The target is SepF, a cell division protein from archaea. Its sequence, which may cover just one domain, is: MEKQQEKTIYLKAYPIRSYDDVKRIKDDVSSGNIVIIRFTPLVKKSLDELSKSVDELYKFVMALGGDIARLGEDRIVITPPGIKIYRESGLKY

The site spans a helical face, adjoining strands and nearby loops. The starting binder is a 125-residue nanobody: QVQLVESGGGSVQAGGSLRLSCAASGNTFSKYVFGWFRQGPGKEREGVASIRPSDGSTYYTDSVKGRFTISQDNAKNTIYLQMNSLKPEDTAMYFCAGGVLAVSPRLYPNFAQYWGRGTQVTVSS

The two are predicted to dock like this:
């Protein structure tokens, strides 16, 4: 929930380097911001941590009512409620 | 730059079997999750099965459990879907997909990075 009315929505972009970063991501999204995370560092360090992080983020954003999707080769975009990631039907890549 | 190429589709009578193959280019098996998806007429694409080759963990959607088996051949960079006891409801275009993102080890379509062109499976009564 945005605290007071007319707040700025930020698009925040940063890497995820460990599972511990998931809390920051959740907080940013819960505050009403769009978060773009680069997951390459975590792929190089621990696929188990990446899996755990994605699992938790997916469950979190679905419960919150936001959206989550891959963005390009090495990023994930996560959105708060009210902001959906547009997906073309049909010939989708 | 990964390419995924499906093969093995075709027509079969209900109760029959088919084996789909998905050949992946490049050295992807140490880090990717792969999955099979299907899209029937007028329906959205749905996940069927996923596998993480690095640890062999798998996911199956409920409607195919006990009938379909996903497997891998690491030396050939190939993923298989063995489909047994096929039903007309299994008729669909089947797609192979992959990427580094999964929800343990389920690959959702909006996480998939690479897609094959699909192979048709038709199951007649």
């Amino acid at each position: 929930m945005e605290k007071q009315q007319e707040k700025t929505i930020y698009l925040k972009a940063y890497p995820i380097r460990s599972y511990d970063d998931v809390k920051r991501i959740k907080d940013d999204v819960s505050s009403g911001n769009i978060v773009i995370i680069r997951f390459t560092p975590l792929v190089k360090k621990s696929l188990d941590e990446l899996s755990k992080s994605v699992d938790e983020l997916y469950k979190f954003v679905m419960a919150l009512g936001g959206d989550i999707a891959r963005l390009g080769e090495d990023r994930i975009v996560i959105t708060p409620p009210g902001i959906k990631i547009y997906r073309e039907s049909g010939l989708k890549y | 730059q990964v390419q995924l190429v499906e093969s093995g589709g075709g027509s079969v009578q209900a109760g029959g079997s088919l084996r789909l193959s998905c050949a992946a280019s490049g050295n992807t098996f140490s880090k990717y999750v792969f999955g099979w998806f299907r899209q029937g007429p007028g329906k959205e694409r749905e996940g069927v099965a996923s596998i993480r080759p690095s640890d062999g963990s798998t996911y199956y959607t409920d409607s195919v459990k006990g009938r379909f088996t996903i497997s891998q051949d690491n030396a050939k960079n190939t993923i298989y879907l063995q489909m047994n006891s096929l039903k007309p409801e299994d008729t669909a275009m089947y797609f192979c997909a992959g990427g580094v993102l999964a929800v343990s080890p389920r690959l959702y379509p909006n996480f998939a990075q690479y897609w094959g062109r699909g192979t048709q499976v038709t199951v007649s009564s």

Numbering runs sequentially along each chain, without an antibody scheme. All structures and binding effects here come from a predictive model, and none is measured.

The binder's CDR3 loop makes most contacts, covering the target's hydrophobic F39, L50, V54, Y58, I68, A69 and I76 and reaching its charged D55, R70 and E73. Every mutation is in the binder, and each mutant is compared with its parent, the best design so far.

The first mutant combines L101G, N110D and A112F. L101 rests against target F39, L50, R70 and I76, N110 hydrogen-bonds to the backbone of target I68 and R70, and the A112 backbone also bonds to R70. The set is predicted to be deleterious. No reliable pose emerges, though removing the leucine plausibly uncovers hydrophobic surface.

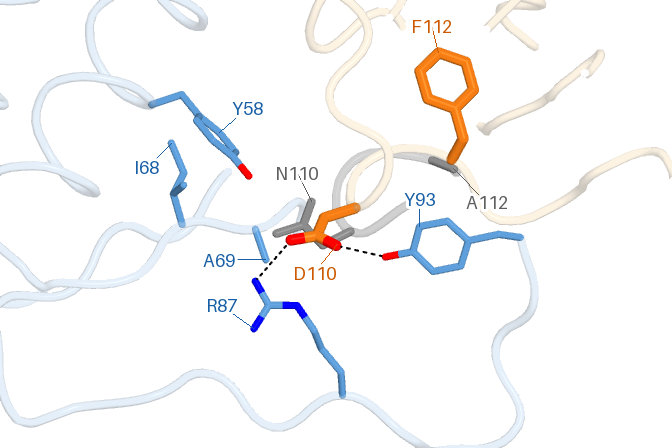
N110D and A112F near target I68 and A69, with old side chains gray, new ones orange and target residues blue. These views use one predicted model apiece and draw its polar contacts as dashes; the description keeps to bonds found in a majority of the models.

Y108N, N110Y and A112L alter the same two hydrogen-bonding residues, plus a tyrosine lying against target Y58. By the model, this mutant is less likely to bind. Its placement is uncertain, and no single mutation can be blamed.

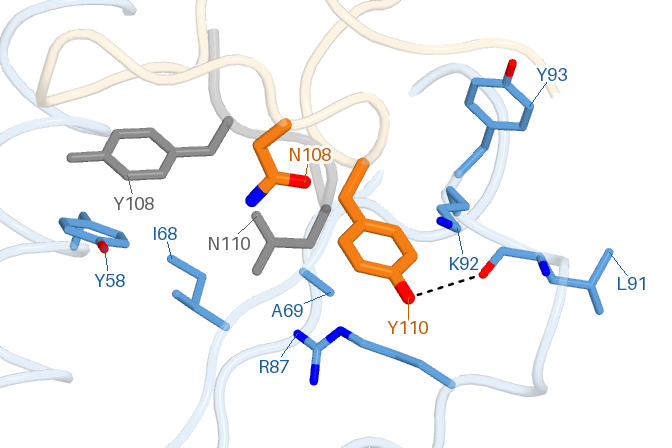
N110Y and Y108N near target Y58, I68 and A69.

A102S and S104I change residues that graze the target helix around S51, while F111G removes a ring contacting target V54, Y58, I68 and A69. Together they are predicted to destabilize the complex greatly. There is no dependable pose, but lost packing at 111 is a likely contributor.

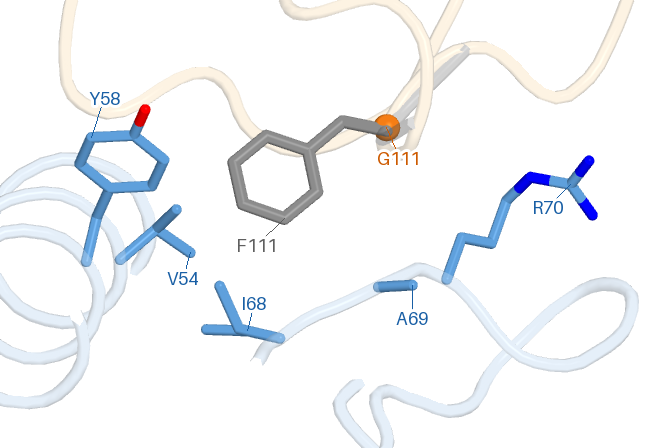
F111G, laid onto the parent's pose, beside target V54, Y58, I68 and A69.

L101Q, Y108L and N110Y replace residues touching target F39, Y58 and the I68 backbone, respectively. Binding becomes less likely, by the model. The pose is unresolved, although a polar glutamine may suit the leucine's hydrophobic surroundings poorly.

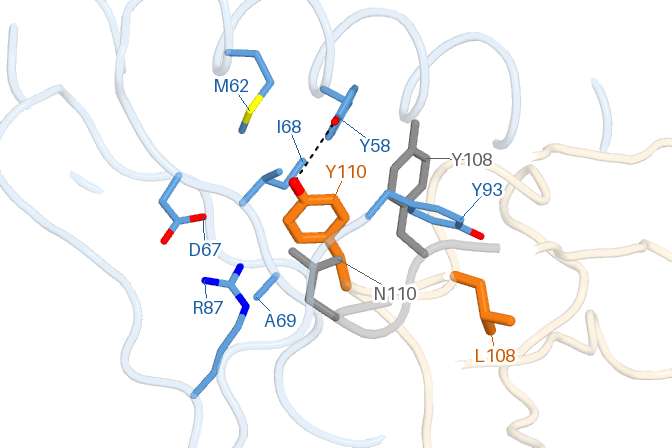
N110Y and Y108L near target Y58, D67 and I68.

V100S, Y108W and F111Y modify the packing on target F39, on Y58, and around V54 and I68. The predicted effect is deleterious. No clear pose is found; hydroxyl groups at two nonpolar contacts, or tryptophan's bulk, could be responsible.

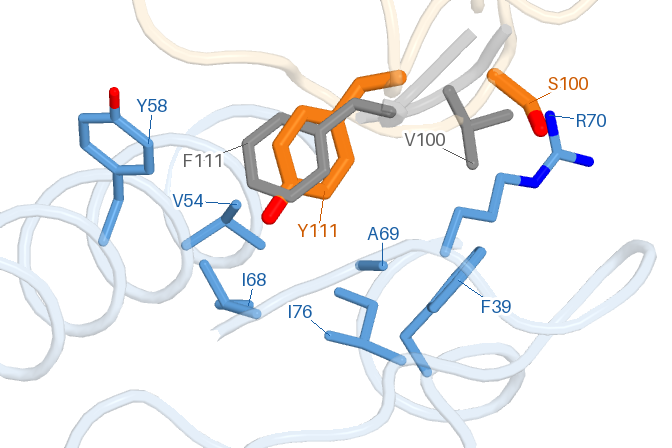
F111Y and V100S near target F39, V54 and Y58.

A102G, S104K and P105S change a loosely engaged stretch: A102 brushes target S51 and V54, S104 brushes target S51 and D55, and P105 has no steady partner. The combination is predicted to stabilize the complex and becomes the parent. K104 now forms a salt bridge with target D55, while the other two positions gain no contacts. Charge pairing is the likeliest explanation, though it is not tested alone.

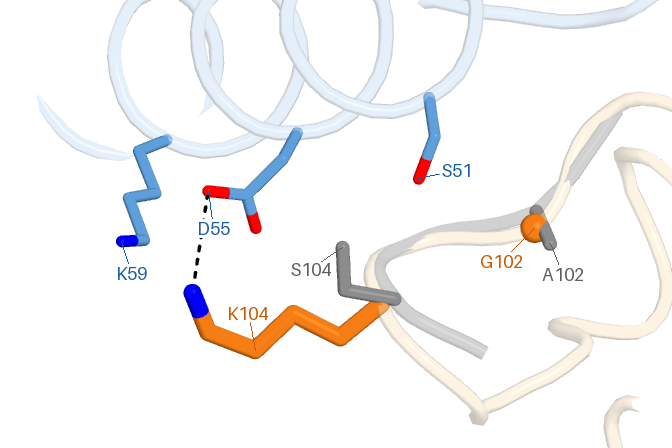
S104K and A102G near target S51, D55 and K59.

G102M and Q113H replace the glycine near target S51 and V54 and a glutamine that lies on target R70 and bonds to the E73 backbone. The pair is predicted to be deleterious. The M102 backbone bonds to target S51, H113 only skims target R70 and G72, and binder L101 leaves R70. Contacts gained by binder Y32 and V103 apparently do not compensate.

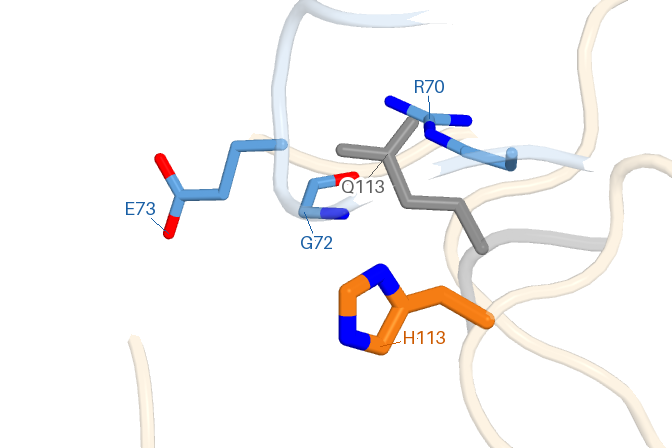
Q113H beside target R70, G72 and E73.

R52G removes a CDR2 side chain that only lightly touches target S51 in this parent. The model makes this mutant far less likely to bind. It has no trustworthy pose, and so faint a contact does not explain the loss. The arginine may support loop shape or supply useful charge.

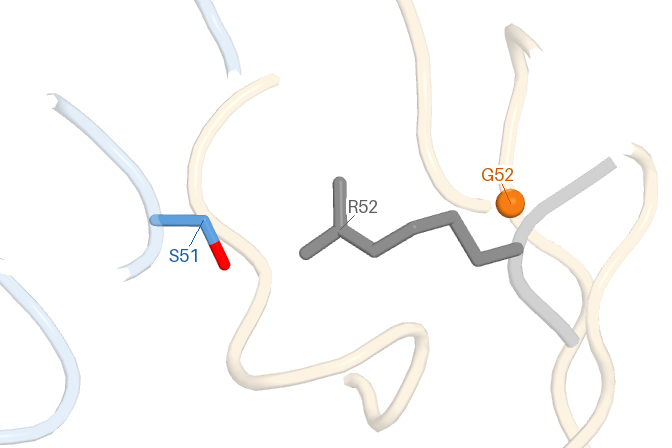
R52G beside target S51.

Q113H alone revisits the glutamine at target R70 and E73. It is predicted to be beneficial and is kept. The histidine nestles against target R70, G72 and E73 and hydrogen-bonds to E73. Binder Y32 also bonds to E73 and binder R52 pairs with target D48, although L101 loses target R70 and I76. A ring that both packs and bonds seems to suit this loop, and the comparison implicates G102M in the earlier pair's setback.

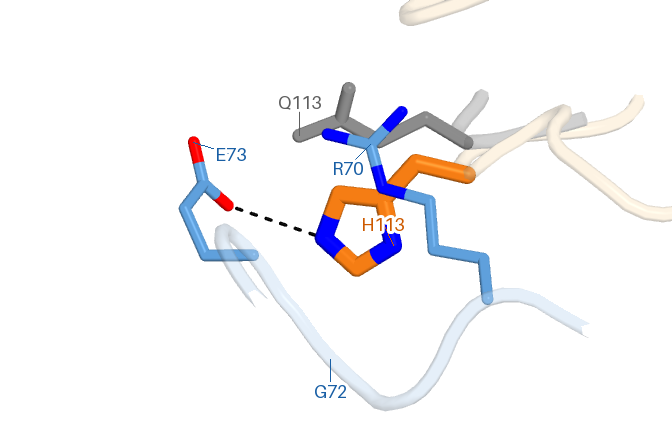
Q113H with target R70, G72 and E73.

Y108P, N110K and F111L rework the central contacts. In this parent Y108 touches target D55 and Y58, N110 touches Y58 and bonds to the target strand, and F111 covers target V54, Y58, I68 and I76. The trio is predicted to stabilize the complex and is carried forward. The pose shifts: P108 meets target Y58, L111 meets target A69, and K110 forms a salt bridge with target D67 while keeping the backbone bond to R70. Binder K31 and V100 gain packing, while Y32 and R52 lose their recent bonds. The new charge pair and the reseating may both help, but credit cannot be divided.

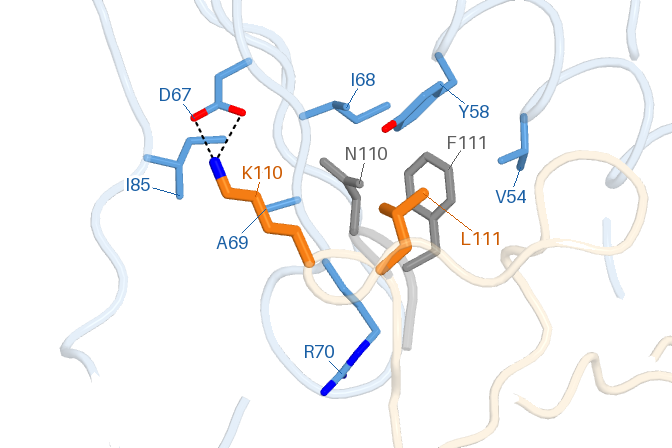
N110K and F111L near target Y58, D67, A69 and R70.

V103Y enlarges a valine sitting against target D55 and Y58. It is predicted to be strongly deleterious. The tyrosine adds contact with target V54, but binder K104 loses its salt bridge to target D55, suggesting that the ring crowds out a more valuable interaction.

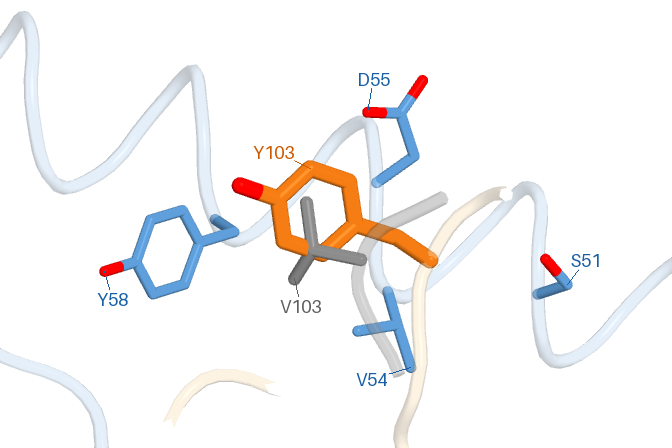
V103Y beside target V54, D55 and Y58.

G102E puts an acid where glycine now skirts target V54 and D55. The mutant is less likely to bind, by the model. E102 touches and hydrogen-bonds to target S51, yet as with methionine, a long side chain seems unwelcome. Repulsion from target D55 may add to the cost.

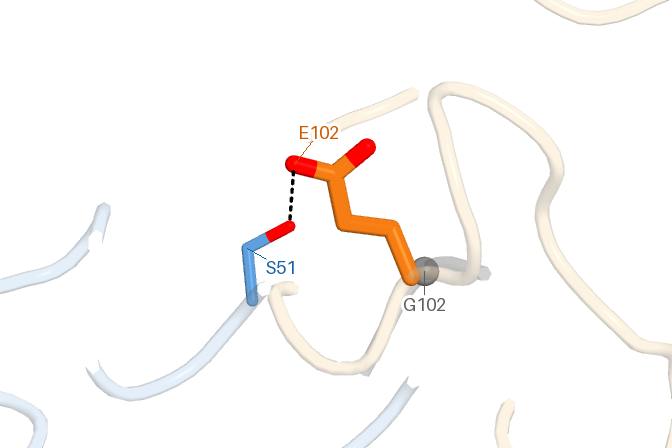
G102E beside target S51.

K104R and Y114K exchange the lysine paired with target D55 and a tyrosine hydrogen-bonded to target E73. They are predicted to destabilize the complex. R104 keeps the salt bridge, still near the like charge of target K59, and K114 forms another with E73, so the contacts leave the result unexplained.

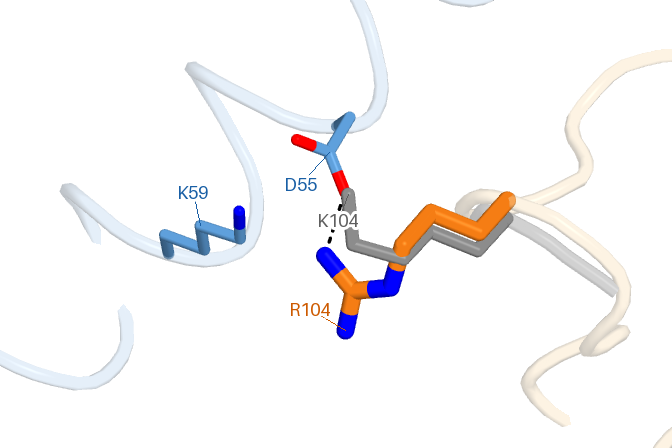
K104R near target D55 and K59.

D55S, in the binder's own CDR2, and G99S change residues with no lasting target contact. This mutant is more likely to bind, by the model, and becomes the parent. Neither serine steadily touches SepF, but K110 gains a bond to the backbone of target I85 and V103 leaves target D55. An indirect effect on loop shape or charge is plausible.

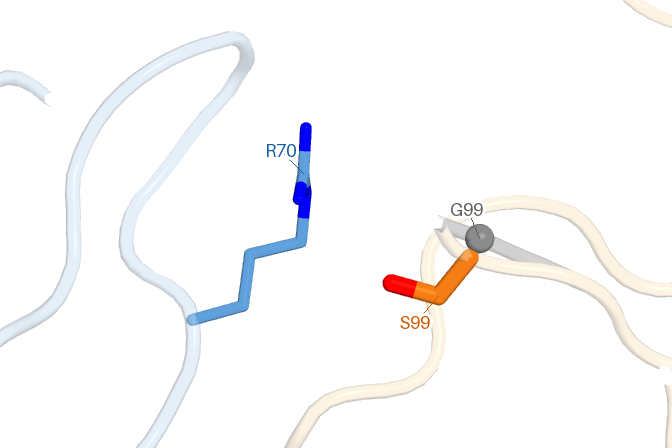
G99S near target R70.

K31R changes a CDR1 lysine leaning on target L47. It is predicted to be neutral and is not kept. Arginine makes the same contact, presumably because both side chains offer a hydrocarbon stem.

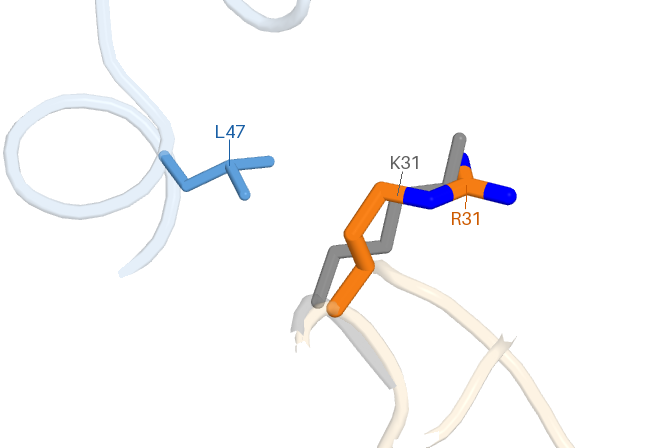
K31R beside target L47.

V103Y, P108W and A112D enlarge two residues touching target Y58 and add charge to one glancing off target R70. A large destabilization is predicted. No credible pose remains, and since V103Y is damaging alone, the others' roles are unclear.

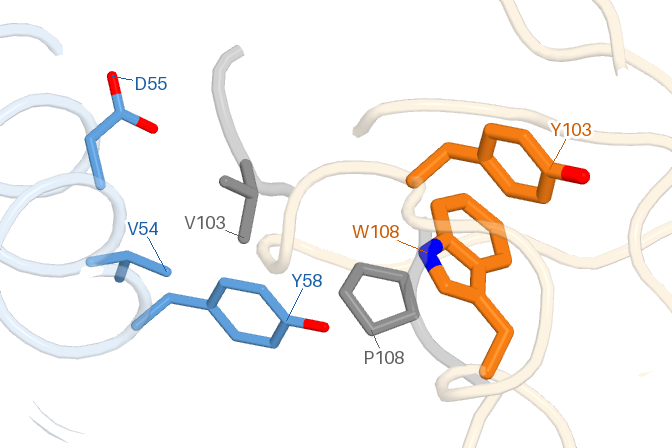
V103Y and P108W, laid onto the parent's pose, near target V54, D55 and Y58.

K31R with P109E changes the lysine on target L47 and a proline lacking any steady partner. The model finds binding about equally likely, so the parent stays. R31 retains L47, and E109 remains unengaged, which may explain the indifference.

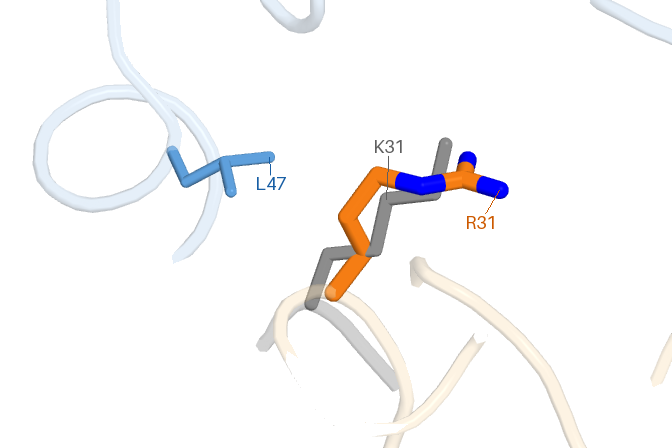
K31R with target L47.

The best design carries D55S, G99S, A102G, S104K, P105S, Y108P, N110K, F111L and Q113H. By the model, it is far more likely to bind than the starting nanobody, and its interface is confidently predicted. Its sequence is: QVQLVESGGGSVQAGGSLRLSCAASGNTFSKYVFGWFRQGPGKEREGVASIRPSSGSTYYTDSVKGRFTISQDNAKNTIYLQMNSLKPEDTAMYFCAGSVLGVKSRLPPKLAHYWGRGTQVTVSS

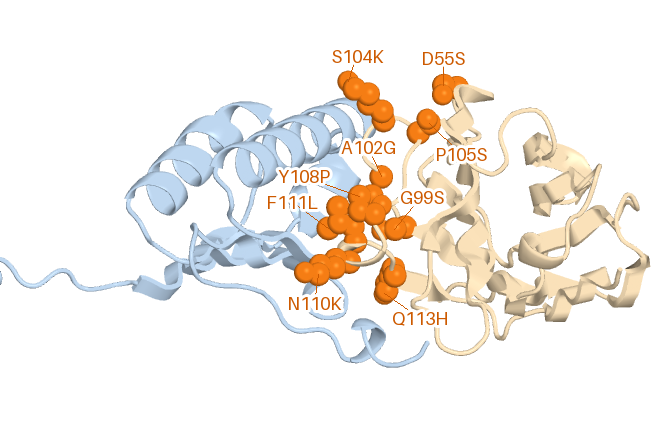
The final complex, with the target pale blue, the binder pale orange and mutated side chains as orange spheres.

The predictions favor a CDR3 with compact hydrophobic contacts bordered by polar ones. Binder V100 and L101 cover the target patch of F39, L50 and I76, V103 and P108 meet target Y58, and L111 meets target A69. Around them, the favored design places K104 by target D55, H113 at target R70 and E73, and K110 against target D67 with its backbone bonded to R70. Outside CDR3, the model prefers arginine to glycine at binder position 52 and accepts lysine or arginine at 31. It disfavors long side chains at 102, tyrosine at 103, and combinations that strip or add polarity to the side chains at 100, 101 or 111. Extra contacts, even salt bridges, do not by themselves ensure better predicted binding.